Scientist: The target is a bacterial VOC family protein: MALKGISEIIVYVSDMAAAVEFYRDRLGLEIAWPAGKDDYSNEMWVSFSSGACTLALHGGLELMPKQVQPRFGFAVDDIDAARERLLGAGVVCSEVRDPAPGVRVVDCVDPEGNGFFLEHNEYH

The starting binder is a nanobody, numbered sequentially along its chain: EVQLVESGGGLVQPGGSLRLSCAASGSISNVLKQAWYRQAPGKGRELVAGILSSGKELYADSVKGRFTISRDNAKNTLYLQMNSLRPEDTAVYYCAFYILDLATVEVDVYWGQGTLVTVSS

Predicted starting complex, target first:
């Protein structure tokens, strides 16, 4: 039995309402579950549609020091435009960097210090 | 560069109170969260209380109703008021500031050296 692809990334958050405001309203992600709520403060789980992989927020107290976590990122067609849009929405973003030929990356952080990145890859 | 110095620890009888302080020196900005941790002998370091940049306060179940986290932004100081102290609260208490470095877009965690709290008859 072979492993299938990565299906879900989980981000731990202590303030679900603020996290939903960030990912839904500032990043523009669409909530997949639970849908249609006016107030997400008491949800322990909120998932977002993000292509083939679900991004999920897991509520609860998670203040572990020096915890190493995998990074995640979003593909974009135009890294400069995406960076400009996120900066305009109050998102802290790095300068564009070129880690490899044909690959451009912007590093970002959510309000609780969870890092993610934007990536444009000319080859896909 | 940020340095954190805890104070206010000491020996106290069960049922007593202590107020811990954590003073930050240096230029600090972009603080995402601040927290108190504790470590008892032979145990791992555990979260006691935290406060987010939004002002939301978080407490471990073992201290809810007895401990209060607070801060004074003008003095760059974090506090922990500890009431109704129990022998199991005996530990070294550490403050931590989670600071976003705008140049690298990385979160750095700064720790104090710790202050000992002993709750004993």
């Amino acid at each position: 039995m072979a492993l299938k692809g990565i299906s879900e990334i989980i981000v731990y958050v202590s303030d679900m309402a603020a996290a939903v405001e960030f990912y839904r309203d500032r990043l523009g992600l669409e909530i997949a579950w639970p849908a249609g709520k006016d107030d997400y403060s008491n949800e322990m789980w909120v998932s977002f549609s993000s292509g083939a992989c679900t991004l999920a927020l897991h509520g609860g107290l998670e203040l572990m020091p020096k915890q190493v976590q995998p990074r995640f990122g979003f593909a974009v067609d135009d890294i400069d435009a995406a960076r400009e849009r996120l900066l305009g929405a109050g998102v802290v973003c790095s300068e564009v960097r070129d880690p490899a030929p044909g690959v451009r990356v912007v590093d970002c952080v959510d309000p609780e210090g969870n890092g993610f990145f934007l990536e444009h890859n000319e080859y896909h | 560069e940020v340095q954190l110095v805890e104070s206010g620890g000491g020996l106290v009888q069960p049922g007593g109170s202590l107020r811990l302080s954590c003073a930050a020196s240096g230029s600090i900005s972009n603080v995402l969260k601040q927290a108190w941790y504790r470590q008892a002998p032979g145990k791992g370091r555990e979260l006691v209380a935290g406060i987010l940049s939004s002002g939301k306060e978080l407490y471990a179940d073992s201290v809810k109703g007895r401990f209060t986290i607070s801060r004074d932004n003008a003095k760059n100081t974090l506090y922990l008021q500890m009431n109704s102290l129990r022998p199991e609260d005996t530990a070294v208490y550490y403050c931590a500031f989670y600071i976003l470095d705008l140049a690298t877009v990385e979160v750095d965690v700064y720790w104090g050296q710790g202050t000992l709290v002993t709750v004993s008859s």

Where do they meet?

Colleague: The site includes the target's loop from Leu61 to Pro65, the loop residues Ser14 and Asp15, a patch formed by Val92, Ser94 and the strand from Asp107 to Val109, and the nearby Glu112 and Gly113. Plausible as they may be, all the structures and binding effects here are computed, not measured.

Scientist: Will the target be bound less tightly after Y98R in CDR3?

Colleague: No, more tightly, by prediction. Tyr98 only grazes the target's Leu63 and Pro65. Arginine lies against Met64, Pro65 and Gly113 and hydrogen-bonds to the backbone of Glu112 and Gly113, suggesting that a long hydrogen-bond donor suits this spot. The binder's Lys33 also trades its backbone bond with Glu112 for one with Leu63, and gains a salt bridge to Glu112. This design becomes the current lead.

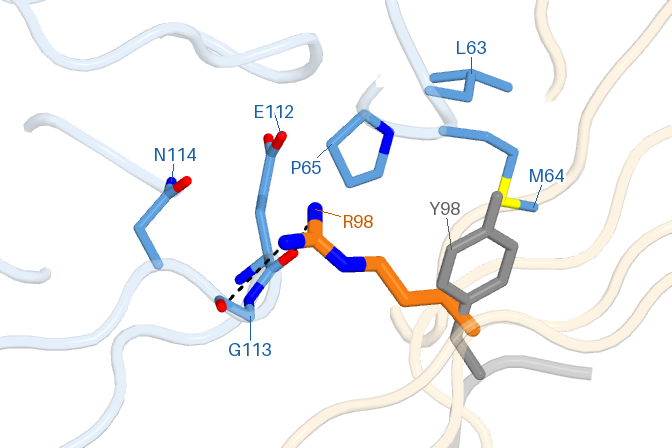
Y98R near the target's Met64, Pro65, Glu112 and Gly113, with the old side chain gray, the new one orange and target residues blue. These views use one predicted model apiece and draw its polar contacts as dashes; the text counts only contacts that most of the models share.

Scientist: Does V105S, also in CDR3, make a better or a worse binder?

Colleague: A far worse one is predicted. Val105 rests on the target's Val92, Ser94 and Cys108, whereas the serine design cannot be placed reliably. A small polar side chain probably covers this partly hydrophobic patch poorly.

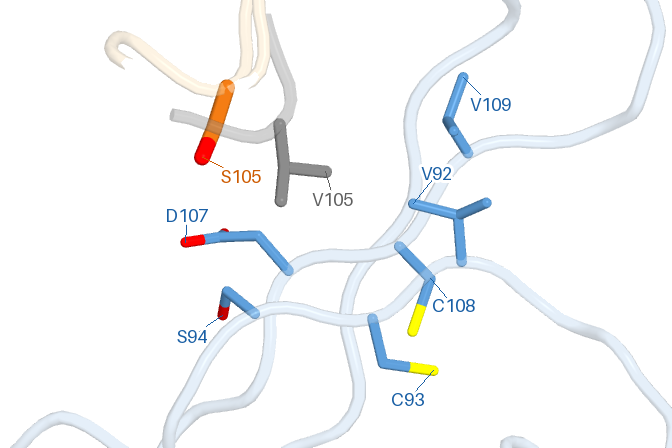
V105S laid onto the earlier design's pose, beside the target's Val92, Ser94 and Cys108.

Scientist: True or false: K33M in CDR1 weakens binding.

Colleague: True, predicted binding weakens. Methionine still touches the target's Leu63 and Glu112, but lacks the charged tip that bonds to the Leu63 backbone and pairs with Glu112. Packing alone apparently cannot replace those interactions.

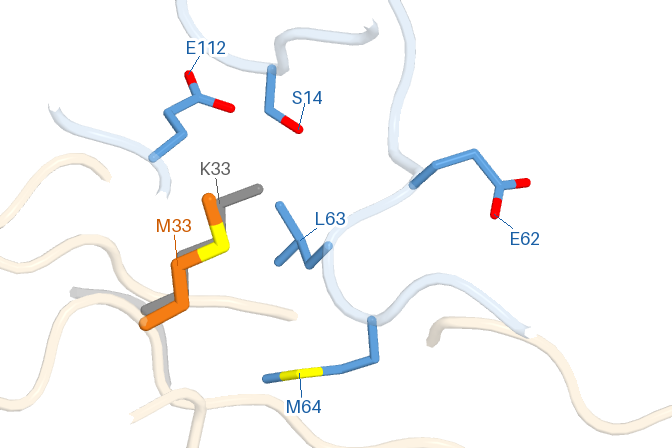
K33M beside the target's Leu63 and Glu112.

Scientist: Does A35E in CDR1 reduce binding?

Colleague: Yes, sharply, in the model. Ala35 sits at the edge of contact with the target's Leu63 and Met64. Glutamate finds no stable partner, while the binder's Lys33 loses Leu63 and approaches the target's like-charged Lys66. A larger, charged side chain probably disturbs the fit of this hydrophobic loop.

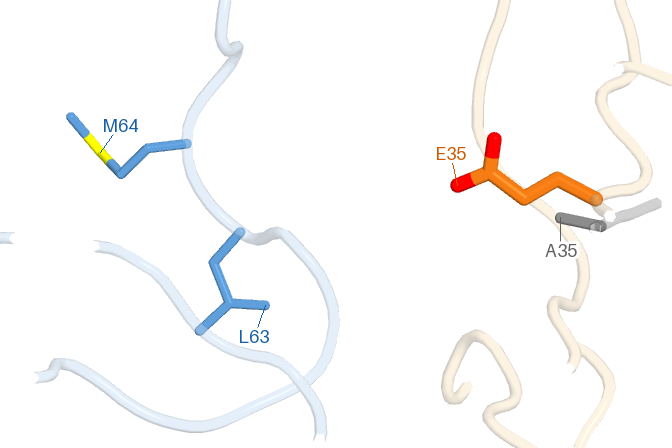
A35E near the target's Leu63 and Met64.

Scientist: Will the target be held less tightly after L52Y in CDR2?

Colleague: Yes, much less tightly, according to the prediction. Leu52 leans on the target's Ser14 and Asp15. With tyrosine there is no trustworthy binding arrangement, so crowding by the ring is only a guess.

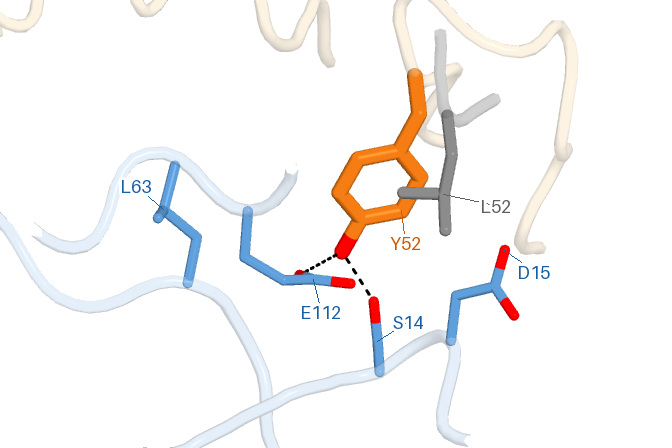
L52Y with the target's Ser14, Asp15, Leu63 and Glu112.

Scientist: How would you assess G50F in CDR2, better or worse?

Colleague: Much worse, as computed. Gly50 lies just within reach of the target's Leu63. Phenylalanine touches Ser14, but the binder's Lys33 and Leu47 both lose Leu63. The space that glycine leaves open seems necessary for seating that leucine.

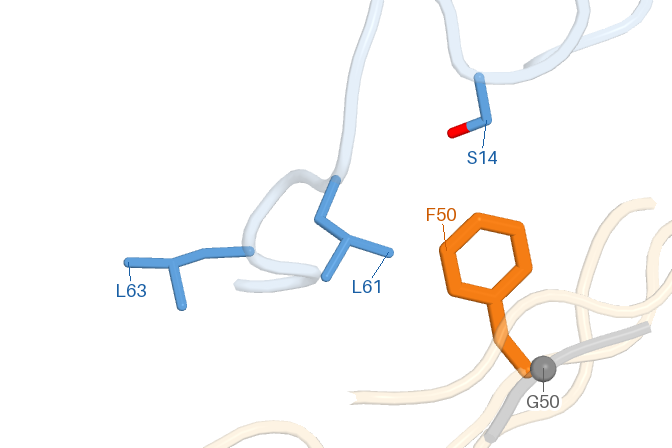
G50F near the target's Ser14, Leu61 and Leu63.

Scientist: True or false: A35M makes a weaker binder.

Colleague: True, it is expected to be weaker. Methionine replaces alanine's light touch on the target's Leu63 and Met64 with no lasting contact. The binder's Leu58 also loses Leu63, and its Ala96 and Arg98 lose Met64. Since glutamate fares badly too, size is a likely problem here even without charge.

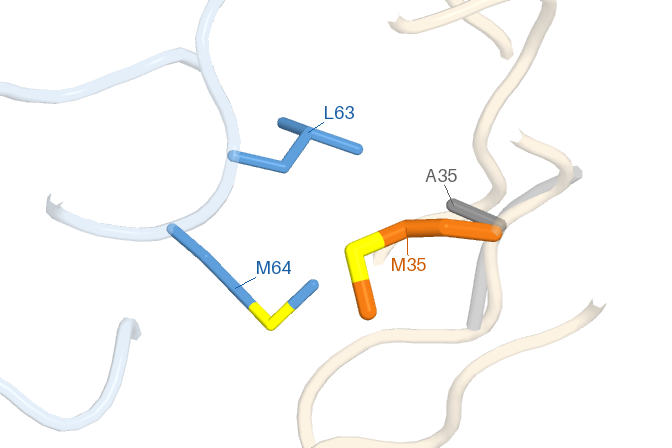
A35M near the target's Leu63 and Met64.

Scientist: Does V105F reduce binding?

Colleague: Yes, predicted binding falls. Phenylalanine keeps the target's Val92 and Ser94 and exchanges Cys108 for Cys93 and Asp107, but the binder's Leu100 and Leu102 come off Val92. Taken with the serine result, this suggests a need for a compact hydrophobic residue that leaves room for its neighbours.

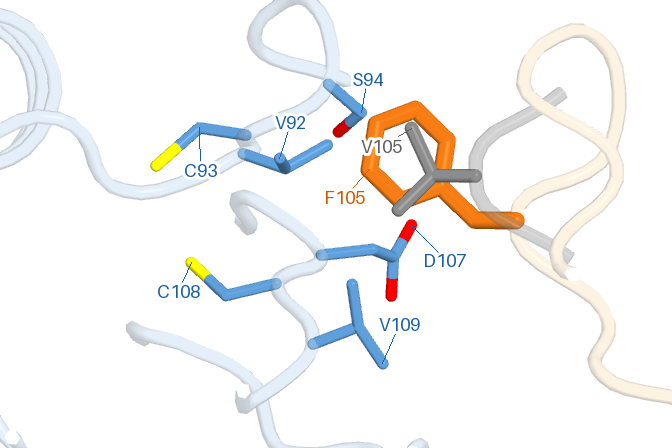
V105F with the target's Val92, Cys93, Ser94, Asp107 and Cys108.

Scientist: Will the target be bound less tightly after L58M in CDR2?

Colleague: Yes, the modelled binding is looser. Leu58 contacts both Leu61 and Leu63 on the target. Methionine keeps Leu61 but swaps Leu63 for Ser14, and the binder's Lys33 loses its bond to the Leu63 backbone. Branched leucine may brace this loop better than a flexible chain does.

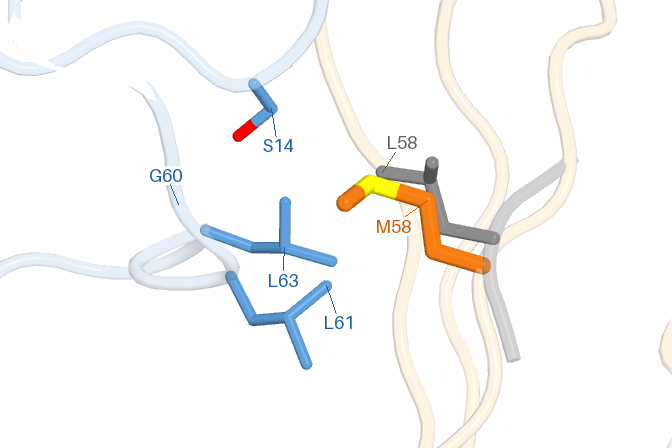
L58M beside the target's Ser14, Leu61 and Leu63.

Scientist: Is the binder better or worse with V109D in its CDR3?

Colleague: Better, by prediction. Valine packs against the target's Met64 and Pro65, while aspartate hardly reaches them. The binder's framework Tyr37 gains hydrogen bonds to Glu62 and the Leu63 backbone, although its Arg98 lets go of Pro65 and Gly113. The benefit may be indirect, with the target loop settling toward Tyr37. This design, carrying Y98R/V109D, is now the current lead.

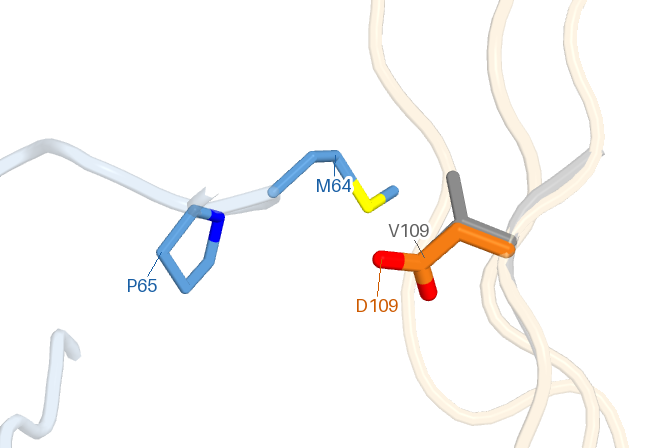
V109D beside the target's Met64 and Pro65.

Scientist: True or false: S54R in CDR2 weakens binding.

Colleague: False; predicted binding barely shifts. Ser54 hydrogen-bonds to the target's Asp15. Arginine instead touches Ala18 and forms a salt bridge with Glu21, but comes close to the positive Arg26. The gains and losses plausibly cancel, and the current lead keeps serine.

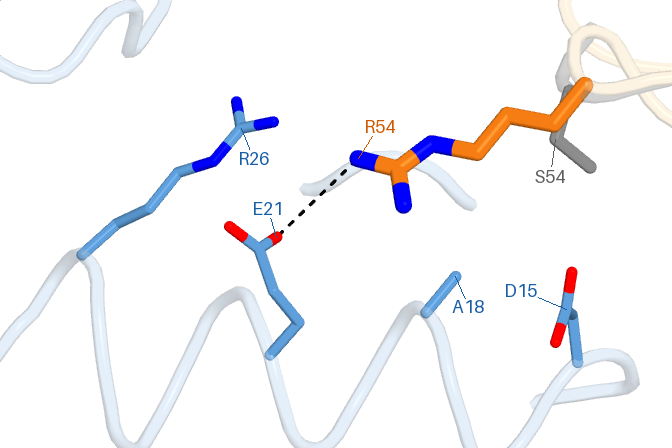
S54R with the target's Asp15, Ala18, Glu21 and Arg26.

Scientist: Does K33R reduce binding?

Colleague: Yes, the computed drop is large. Arginine retains lysine's interactions with the target's Leu63 and Glu112, adding a bond to the Glu112 backbone and contact with Met64. The binder's Leu52 loses Ser14, but these contacts do not explain so large a decline. Keeping the positive charge is evidently not enough.

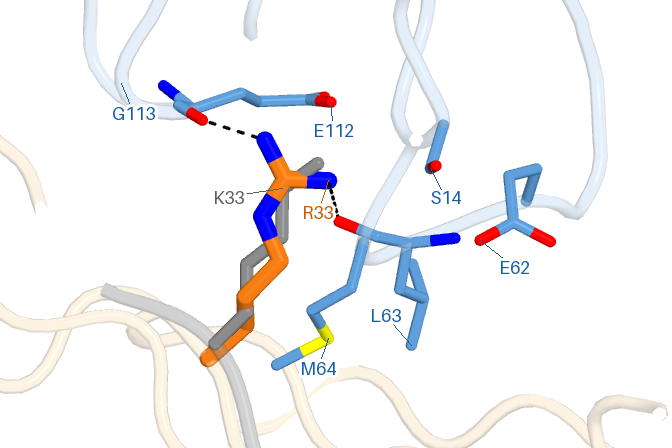
K33R beside the target's Leu63, Met64 and Glu112.

Scientist: Will the target be held less tightly after S54Y?

Colleague: Yes, far less tightly in the model. Tyrosine gives up serine's bond to the target's Asp15 and instead packs and hydrogen-bonds with Arg26. Elsewhere, the binder's Leu58 loses Leu63 and its Val105 loses Val92. Arginine drops the Asp15 bond without harm, so the likelier cause is a rigid ring shifting the whole binder.

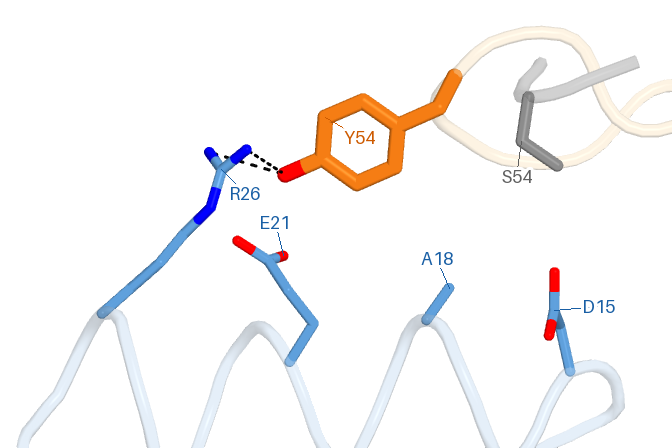
S54Y with the target's Asp15, Ala18, Glu21 and Arg26.

Scientist: Would you judge F97Y in CDR3 better or worse?

Colleague: Neither; predicted binding stays comparable. Both rings merely brush the target's Met64, so the added hydroxyl appears to have little to do. The current lead keeps phenylalanine.

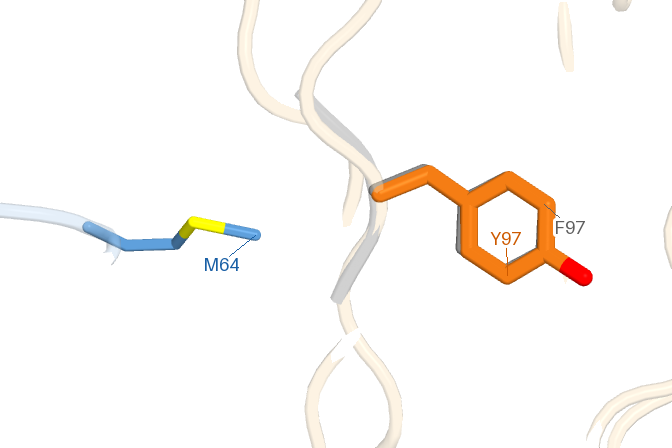
F97Y near the target's Met64.

Scientist: True or false: K56P in CDR2 makes a weaker binder.

Colleague: False; the expected binding is about the same. Proline keeps lysine's contact with the target's Asp15 but loses the hydrogen bond to the Ser14 backbone, while the binder's Val105 picks up the target's Val109. That bond seems dispensable, but with no gain the change is not kept.

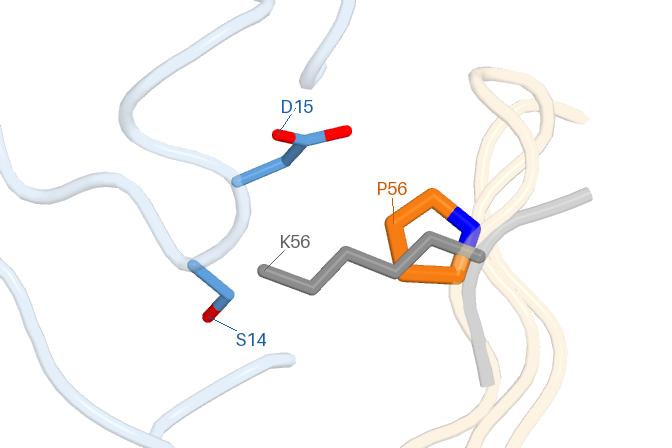
K56P beside the target's Ser14 and Asp15.

Scientist: Does D109L in the binder reduce binding?

Colleague: Yes, greatly, by prediction. Leucine packs against the target's Met64, which aspartate only skims, and the binder's Lys56 even gains a salt bridge to Asp15. The contacts do not account for the loss. Still, aspartate outperforms both valine and leucine, which suggests that a short acidic side chain suits this position better than a hydrophobic one.

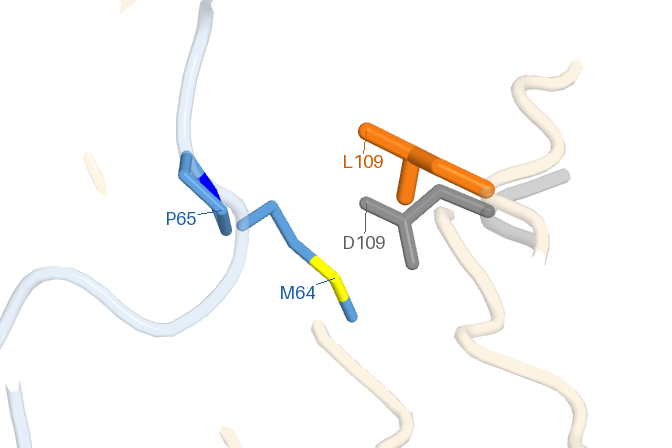
D109L beside the target's Met64 and Pro65.

Scientist: Will the target be bound less tightly after L32F in CDR1?

Colleague: Yes, predicted binding is much weaker. Leu32 just reaches the target's Pro111, Glu112 and Gly113. Phenylalanine presses against these and the target's Val109, but the binder's Leu102 and Val105 lose Val92. The ring may prop CDR3 away from its hydrophobic patch.

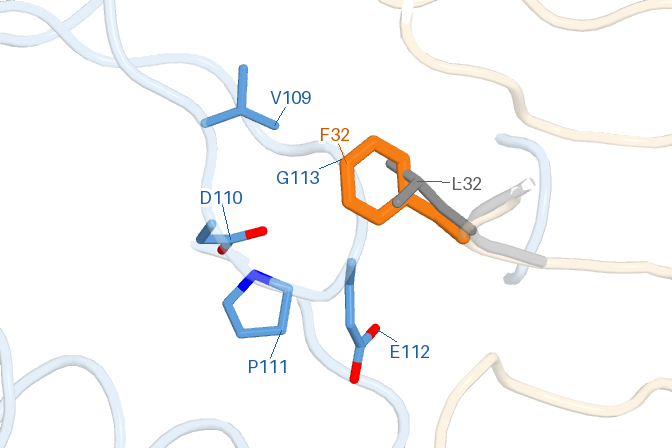
L32F with the target's Val109, Pro111, Glu112 and Gly113.

Scientist: Does K33Y give a better or a worse binder?

Colleague: A worse one, as modelled. Tyrosine still touches the target's Leu63 but loses lysine's backbone bond there and the salt bridge to Glu112. The binder's Tyr37 also loses Glu62 and Met64, and new contacts elsewhere do not seem to compensate. With methionine and arginine also falling short, both lysine's charge and its slim shape probably matter.

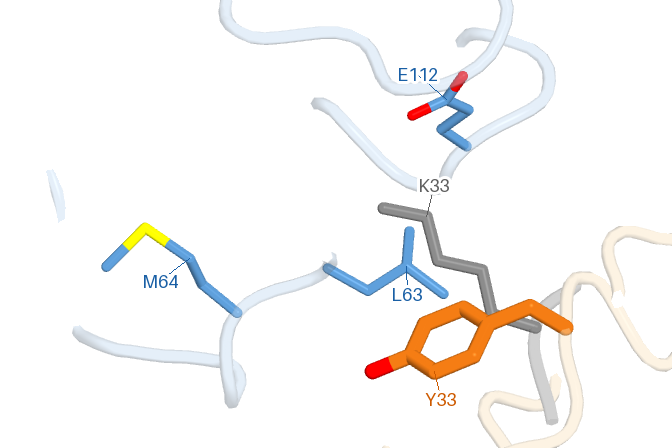
K33Y beside the target's Leu63, Met64 and Glu112.

Scientist: Which design is best overall?

Colleague: The one carrying Y98R/V109D. It is predicted to bind far better than the starting nanobody, with moderate confidence in its modelled interface.

Its sequence is: EVQLVESGGGLVQPGGSLRLSCAASGSISNVLKQAWYRQAPGKGRELVAGILSSGKELYADSVKGRFTISRDNAKNTLYLQMNSLRPEDTAVYYCAFRILDLATVEVDDYWGQGTLVTVSS

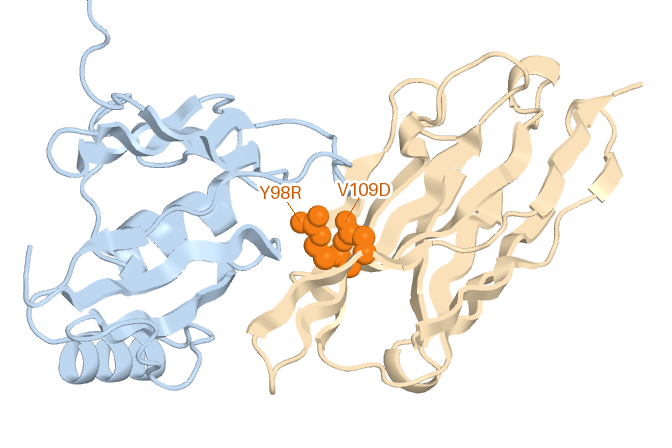
The whole final complex, with the target pale blue, the binder pale orange and the side chains changed by Y98R/V109D as orange spheres.

Scientist: So what does this target want from a binder?

Colleague: The predictions favor a close fit around the target's loop from Leu61 to Met64, combining hydrophobic packing with hydrogen bonds to its backbone. On the binder, Leu47 and Leu58 cover the two leucines, Tyr37 bonds along the loop, and Lys33 links Leu63 to Glu112. Arg98 packs against Met64 and donates a hydrogen bond to the Glu112 backbone. Nearby, the binder's positions 35 and 50 do best small, and its position 109 does best as aspartate.

The target's Val92 patch favors aliphatic side chains, supplied by the binder's Leu100, Leu102 and compact Val105. Around the target's Ser14 and Asp15, the binder's Leu52 is best retained, while position 54 tolerates arginine and position 56 proline.

The predictions argue against replacing Lys33, putting a small polar residue at 105, or introducing aromatic rings at binder positions 32, 50, 52, 54 or 105. Extra local contact is a poor trade when it loosens the modelled grip on the target's Leu63 or Val92.